A minibinder against a Bifidobacterium relaxase domain

The surface covered by the binder comprised an exposed strand at the target's N terminus, an adjoining hydrophobic helix face and nearby strand and loop residues. The target was a relaxase/mobilization nuclease domain-containing protein from Bifidobacterium, and the binder had 76 residues.

Target sequence: MAVVKLGSKVKTNLAGTIRYVINPIKNGGGRLVYASYSHERHDANMLAEPMIHDLERCANGLRANGVLALHLKHSFSPDENVTAEQVHELGVMLAEAITGGDYKYVVSTHMDRHHLHNHIVICAANRRSGRKDAPYPQEHRPMACYQRRTVPSRGPERAEEPRC

Starting binder sequence: MINIYGLSEEERKYFERKLSKILGDGDTVTIIVEKKGDEYDIYIPLKPKSDENAKKKMFLIQPVVVRYFVAVALNQ

The predicted pose of the binder on its target:
């Protein structure tokens, strides 16, 4: 059984957050890094740039107080009979299921603590914004940076809930 | 049976509806949410009564719960 911690919003220095997450000392020399949009595993700036480009295309742009990414921790009890490779695969599966292909993300598995855990960094920008043939053209793909809800959208079901 | 702690009545009803399609008879899911400032700890133990694939059920449940709180975080 794993615990998911939804950590702080990333508002500045996205490349620095990614650099911390992919630190090769903690993740088998970079072996346990996956990015949904790149084969890069070592260069934090190269991983951050496509996320920044998506954010710049948001209606809100790169505002000083705007959210750039979410940082999740996906932790496993030391009593679990799992390998680092299994934990990594589960982290990638979780990130894909959460994002549904609409957001860029990076997964890095850390082995430098008492227990195995994944760091998952999810770009706040919906990557489907602006596509001519997107399956959700009205999706409200209003953008991950649009904060039109002050209350979670849980009233009577809102069928077309935007992904942001 | 769905046991939910740390959530509003509206959130409880939402997850009861969404998860009922995944759970079989005798399955128990517990959702514990701890809010720590701007962070959330989300714990979902599953206790299946049958030999069904408990990992598969957890894999289906965990994204449903986590995606909801991702949306909450993006709207704040």
């Amino acid at each position: 059984m794993a615990v998911v911690k939804l950590g702080s919003k990333v508002k500045t220095n996205l490349a620095g957050t990614i650099r911390y997450v992919i630190n090769p000392i903690k993740n088998g020399g970079g072996r346990l890094v996956y990015a949904s949009y790149s084969h890069e595993r070592h260069d934090a700036n190269m991983l951050a740039e496509p996320m920044i480009h998506d954010l710049e295309r948001c209606a809100n742009g790169l505002r000083a107080n705007g959210v750039l990414a979410l940082h999740l921790k996906h932790s496993f009890s030391p009593d679990e009979n799992v390998t680092a490779e299994q934990v990594h695969e589960l982290g990638v599966m979780l990130a894909e299921a959460i994002t549904g292909g609409d957001y860029k993300y990076v997964v890095s598995t850390h082995m430098d603590r008492h227990h195995l855990h994944n760091h998952i960094v999810i770009c706040a920008a919906n990557r489907r914004s602006g596509r001519k043939d997107a399956p959700y053209p009205q999706e409200h793909r209003p953008m991950a940076c649009y904060q039109r809800r002050t209350v979670p959208s849980r009233g009577p079901e809102r069928a077309e809930e935007p992904r942001c | 049976m769905i046991n939910i702690y740390g959530l509003s009545e509206e959130e409880r009803k939402y997850f009861e509806r969404k998860l009922s399609k995944i759970l079989g008879d005798g399955d128990t899911v517990t959702i514990i949410v701890e809010k720590k400032g701007d962070e959330y700890d989300i714990y979902i133990p599953l206790k299946p009564k049958s030999d069904e694939n408990a990992k598969k059920k957890m894999f289906l449940i965990q994204p449903v719960v986590v995606r909801y709180f991702v949306a909450v975080a993006l709207n704040q």

Initially, the binder's third strand paired with the target's backbone at Val4 and Leu6, while its second helix lay against target Leu70, Leu94, Ala97 and Ile98. All structures and outcomes here were computed, and none was measured in an assay. Each mutant was made from, and compared with, the best design so far.

(1) Lys21→Asn/Leu74→Trp altered a first-helix residue without steady target contact and a second-helix residue touching target Leu70 and Ala124. The mutant was predicted to gain affinity, and both mutations were kept. In a shifted pose, Trp74 retained those contacts, added target Val67, Lys132, Asp133 and Ala134, and made a backbone hydrogen bond to target Lys9. Binder Asp41 formed a salt bridge with target Lys5. The broad indole plausibly covered this patch better, although its effect was not separated from that of Asn21.

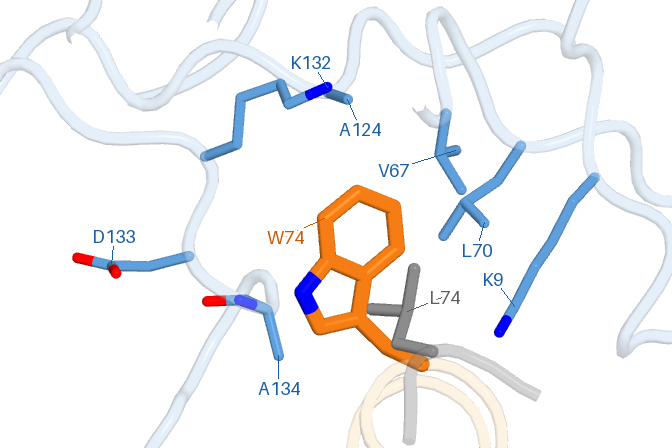
Leu74→Trp near target Lys9, Leu70, Ala124 and Lys132–Ala134, with the old side chain gray, the new one orange and target residues blue. In every panel, a dashed line is a polar contact in that particular model; the text goes by what most predictions agree on, which may be fewer bonds.

(2) Ala73→His replaced a second-helix residue whose backbone hydrogen-bonded to target Lys9. Modelled binding remained comparable, and alanine stayed. His73 packed on target Leu6 and Lys9 and hydrogen-bonded to the target's Gly7 backbone. The pose shifted and binder Phe69 lost target Leu6, so gains and losses may have cancelled.

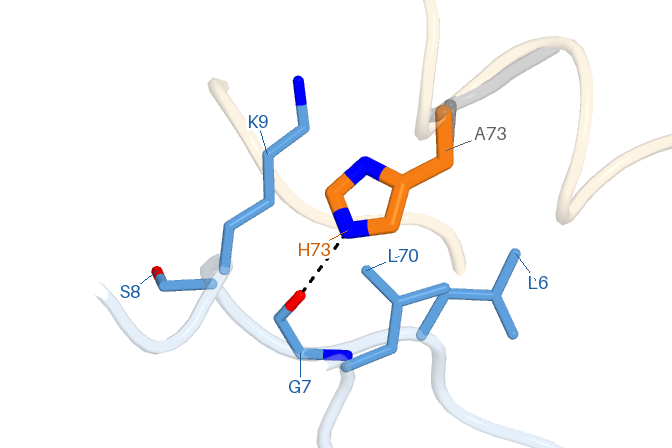
Ala73→His beside target Leu6, Gly7, Ser8 and Lys9.

(3) Phe59→Trp enlarged a second-helix side chain resting on target Leu90. It made no appreciable difference to predicted complex formation and was not kept. Trp59 also reached target Ala2 and Phe76, but phenylalanine apparently supplied enough hydrophobic surface already.

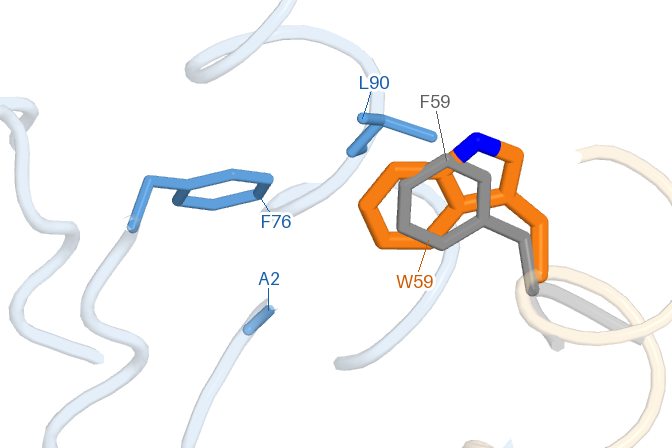
Phe59→Trp near target Ala2, Phe76 and Leu90, with the old binder laid onto the new pose.

(4) Asn21→Val/Glu39→Tyr changed the non-contacting position 21 and a third-strand residue lying against target Gly7. Following these mutations, the binder was expected to bind far more weakly, and both were discarded. The complex could not be modelled with confidence, so no contacts explained the loss and neither mutation could be singled out.

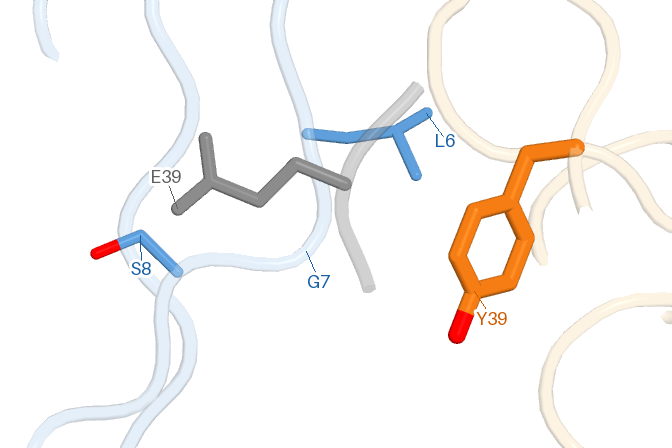
Glu39→Tyr near target Leu6, Gly7 and Ser8, with the mutant laid onto the earlier design's pose.

(5) Pro63→Asp replaced a second-helix residue packed against target Leu94 and Ala97. The mutant was predicted to lose affinity and was dropped. The pose shifted, leaving Asp63 only grazing target Ala97. A carboxylate is costly to remove from water, and this nonpolar face probably offered little compensation.

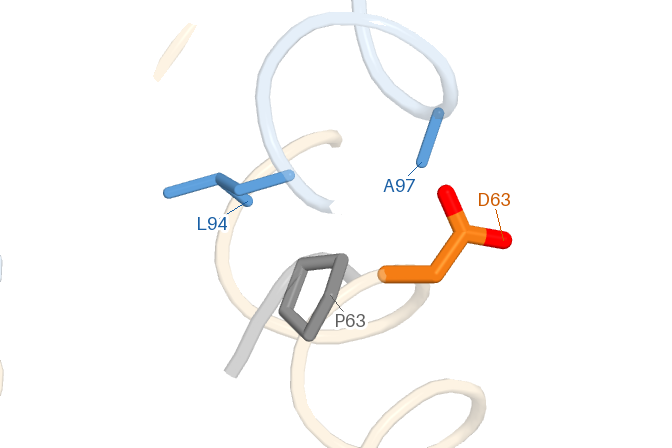
Pro63→Asp opposite target Leu94 and Ala97.

(6) Tyr40→Ser shortened a third-strand residue that met target Leu6 through both backbone pairing and side-chain packing. Computed binding deteriorated, so tyrosine was retained. Ser40 preserved the backbone hydrogen bond but not the packing, and in the shifted pose binder Asp41 lost its salt bridge to target Lys5. Strand pairing apparently benefited from a side chain large enough to cover the leucine.

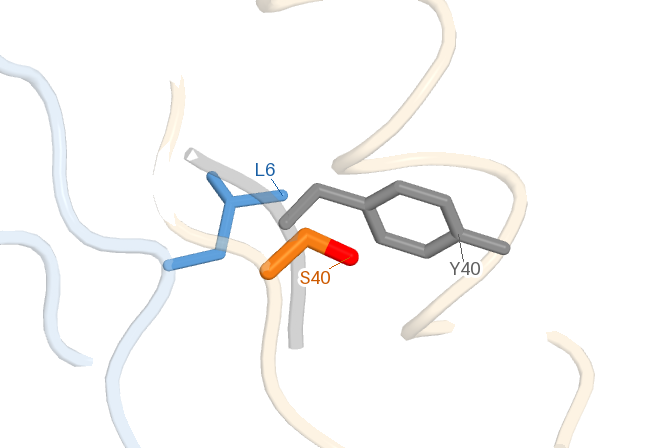
Tyr40→Ser beside target Leu6.

(7) Tyr14→Leu/Lys55→Arg replaced a first-helix residue touching target Met143 and a second-helix residue hydrogen-bonded to the backbone of target Asn81. The predicted effect on complex formation was negligible, and neither was adopted. Neither new side chain held a steady target contact, suggesting that these peripheral interactions contributed little.

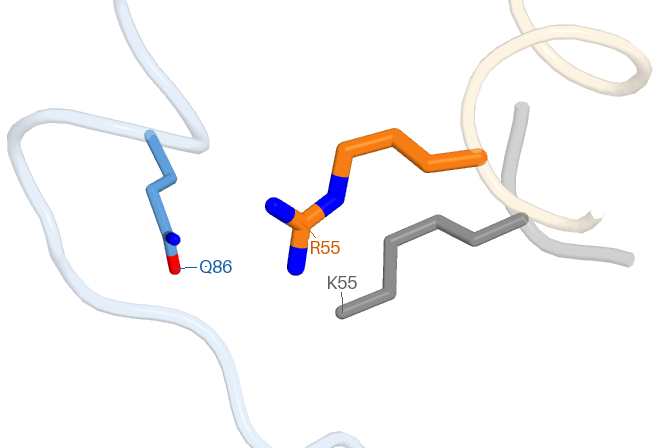
Lys55→Arg near target Gln86, with the old binder laid onto the new pose.

(8) Val66→Tyr altered a second-helix residue seated between target Val4 and Ile98. With this mutation the binder was expected to bind more weakly, and valine stayed. Tyr66 touched target Val4 and Leu94 but not Ile98, while the pose shifted and binder Gln62 lost target Val4. The ring was probably too bulky for the space between the target's strand and helix.

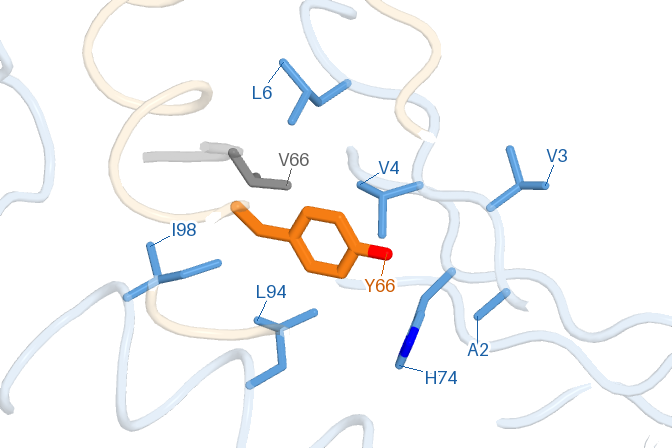
Val66→Tyr among target Val4, Leu6, His74, Leu94 and Ile98.

(9) Pro45→Asn changed a residue at the end of the third strand that had no steady target contact. The mutant was predicted to gain affinity and became the best design so far. In an adjusted pose, Asn45 packed on target Met1, binder Phe59 reached target Glu89, and binder Trp74 exchanged target Val67 for Pro135. Removing proline's backbone constraint may have let the strand settle against the target's N terminus.

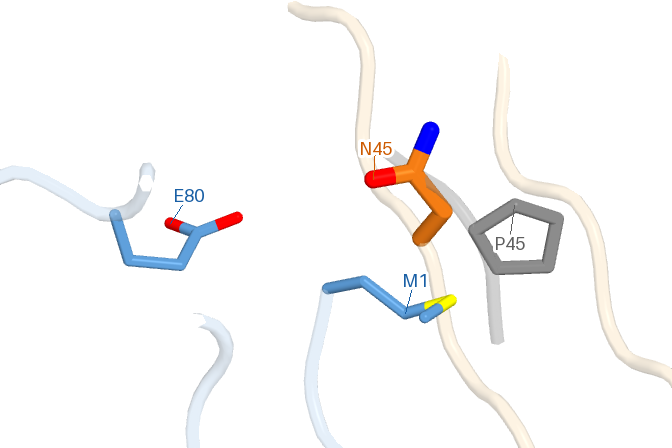
Pro45→Asn near target Met1 and Glu80.

(10) Ala71→Trp enlarged a second-helix residue that only brushed target Ala134 and Pro135. Modelled binding was essentially unchanged, and the mutation was set aside. The pose shifted, and Trp71 touched target Ala134, Tyr136, Pro156, Glu160 and Pro162. The last three lay near the target's C terminus, where possible flexibility could have limited their value.

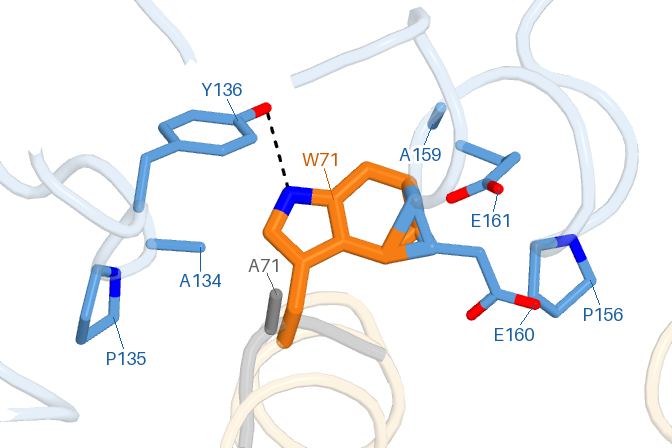
Ala71→Trp near target Ala134–Tyr136, Pro156 and Glu160.

(11) Pro63→Val revisited the proline facing target Leu94 and Ala97. The computed result was a gain in complex formation, and valine was carried forward. Val63 packed only on target Ala97, but the pose shifted, bringing binder Met58 onto target Met1 and Ala2 and letting binder Glu39 hydrogen-bond to target Ser8. Valine and aspartate both restore the backbone NH that proline lacks, so their opposite outcomes suggested that a nonpolar side chain mattered here.

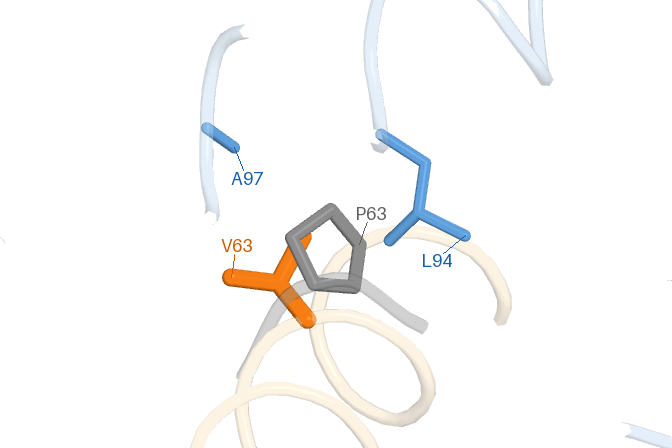
Pro63→Val opposite target Leu94 and Ala97.

(12) Ala73→His was tested again on the updated design, where the alanine backbone still bonded to target Lys9. The binder was expected to bind about as strongly as before, and alanine again stayed. His73 made the same contacts with target Leu6, Gly7 and Lys9 as earlier. Binder Phe69 once more lost target Leu6, and binder Asp41 lost its salt bridge, consistent with an even exchange.

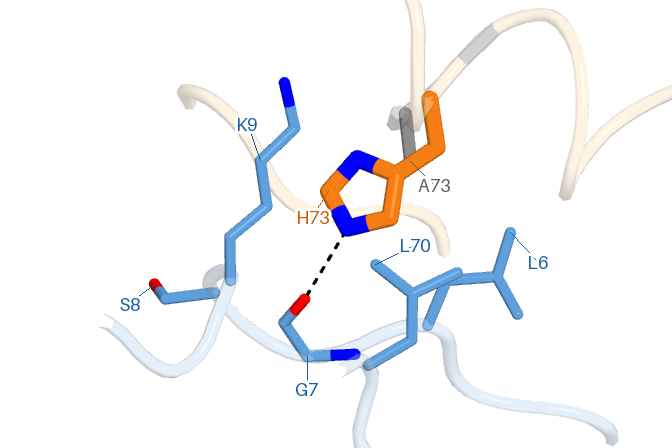
Ala73→His in the updated design, beside target Leu6 through Lys9.

(13) Val66→Phe placed a purely hydrophobic ring at the position contacting target Val4 and Ile98. The mutant was predicted to lose affinity and was not kept. Phe66 retained both contacts and added target Leu72, His74 and Leu94, but binder Glu39, Asp41 and Ile42 lost interactions with target Ser8, Lys5 and Leu6, respectively. Since tyrosine also fared worse, bulk rather than the hydroxyl was the likely problem.

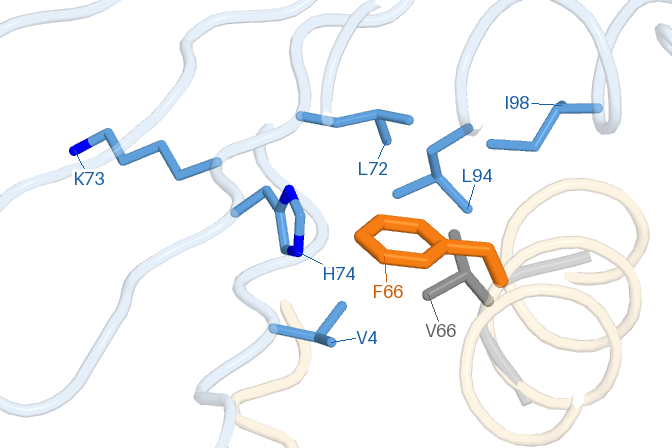
Val66→Phe among target Val4, Leu72, His74, Leu94 and Ile98, with the old binder laid onto the new pose.

(14) Phe69→Met replaced a second-helix ring packed on target Leu6. Computed binding remained comparable, and phenylalanine was retained. Met69 scarcely reached that leucine, but a shift in pose brought binder Ile42, Gln62 and Ala71 onto target Val4, Ala2 and Tyr136, respectively, perhaps compensating.

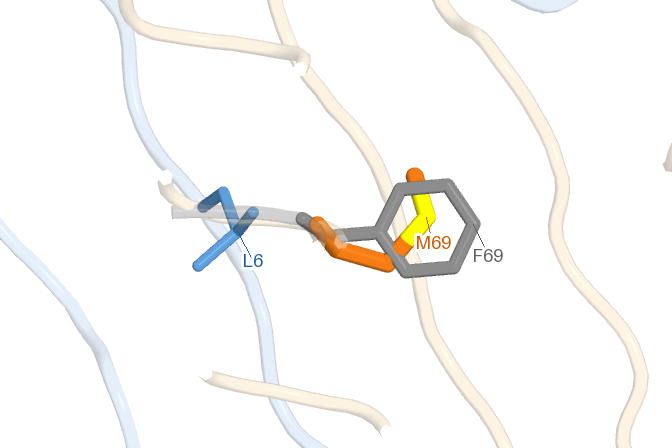
Phe69→Met beside target Leu6.

(15) Tyr43→Phe/Met58→Phe altered a third-strand residue touching target Val3 and a second-helix residue touching target Met1 and Ala2. No meaningful difference in complex formation was predicted, and neither was adopted. Both rings preserved the old packing, with Phe43 adding target Met1 and Phe58 adding target Phe76. This region seemed to tolerate different hydrophobic groups without rewarding extra contact.

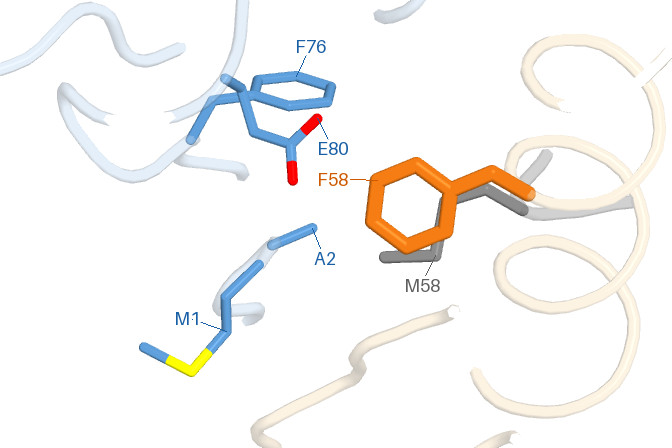
Met58→Phe near target Met1, Ala2, Phe76 and Glu80.

(16) Arg67→Lys changed a second-helix residue then in only marginal contact with target Ala97 and Ile98. Following the mutation, the binder was expected to bind as strongly as before, and arginine stayed. Lys67 packed on target Ile98, and the two long, positively charged side chains appeared interchangeable.

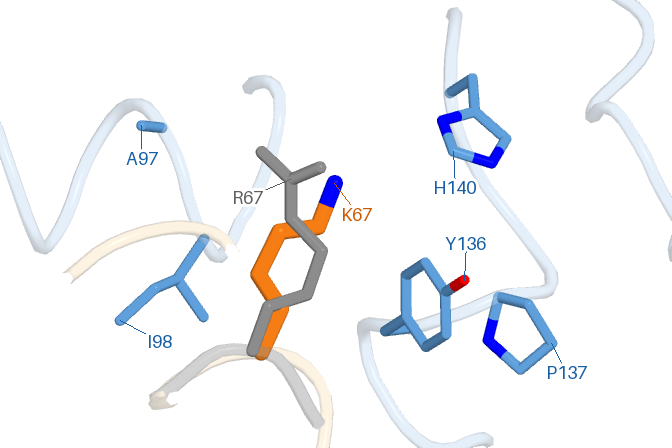
Arg67→Lys near target Ala97, Ile98, Tyr136 and His140.

(17) Glu39→Ile replaced the third-strand residue that packed on target Gly7 and Ser8 and hydrogen-bonded to the serine. The mutant was predicted to gain affinity and was kept. Ile39 gave up the hydrogen bond but retained the packing and added target Lys5. A β-branched side chain favors strand conformations and may have fitted well against the aliphatic part of the lysine. The earlier tyrosine at this position, made alongside Asn21→Val, offered no clean comparison.

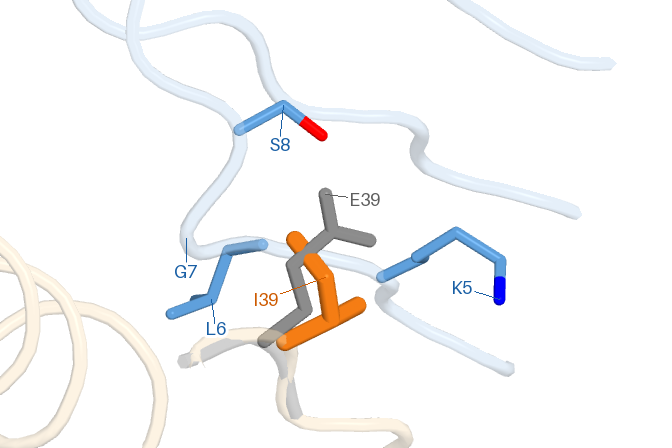
Glu39→Ile beside target Lys5, Leu6, Gly7 and Ser8.

This last mutant was the best design overall, carrying Lys21→Asn/Glu39→Ile/Pro45→Asn/Pro63→Val/Leu74→Trp. Its interface was modelled with confidence, and its predicted binding was far better than that of the starting design.

Final binder sequence: MINIYGLSEEERKYFERKLSNILGDGDTVTIIVEKKGDIYDIYINLKPKSDENAKKKMFLIQVVVVRYFVAVAWNQ

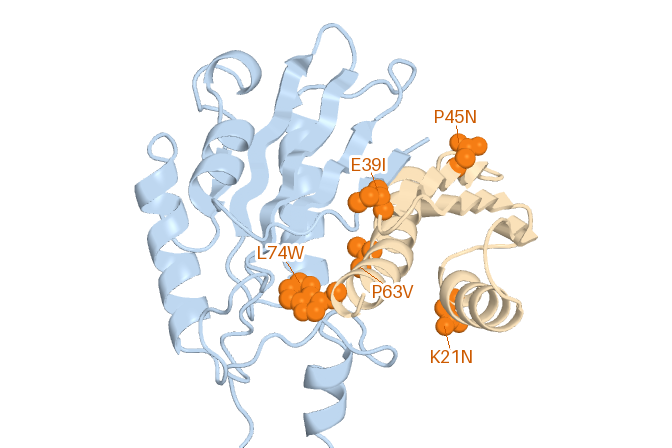
The whole final complex, with the target pale blue, the binder pale orange and side chains differing from the start as orange spheres.

The predictions favored a binder that paired with the target's N-terminal strand, with binder Tyr40, Ile42 and Ile44 making backbone hydrogen bonds to target Leu6, Val4 and Ala2. Along this binder strand they preferred isoleucine over glutamate at 39, a large side chain at 40 to cover target Leu6, and asparagine over proline at 45, while Asp41 supplied a salt bridge to target Lys5. On the binder helix they favored compact nonpolar residues at 63 and 66, facing target Ala97, Val4 and Ile98. Tryptophan at 74 spanned target Leu70, Ala124 and the Lys132–Pro135 loop, although it was only tested together with Asn21. The substitutions to avoid were serine at binder position 40, aspartate at 63, aromatic rings at 66 and the Val21/Tyr39 combination. Larger side chains at binder positions 58, 59, 71 and 73 added contacts without a predicted benefit.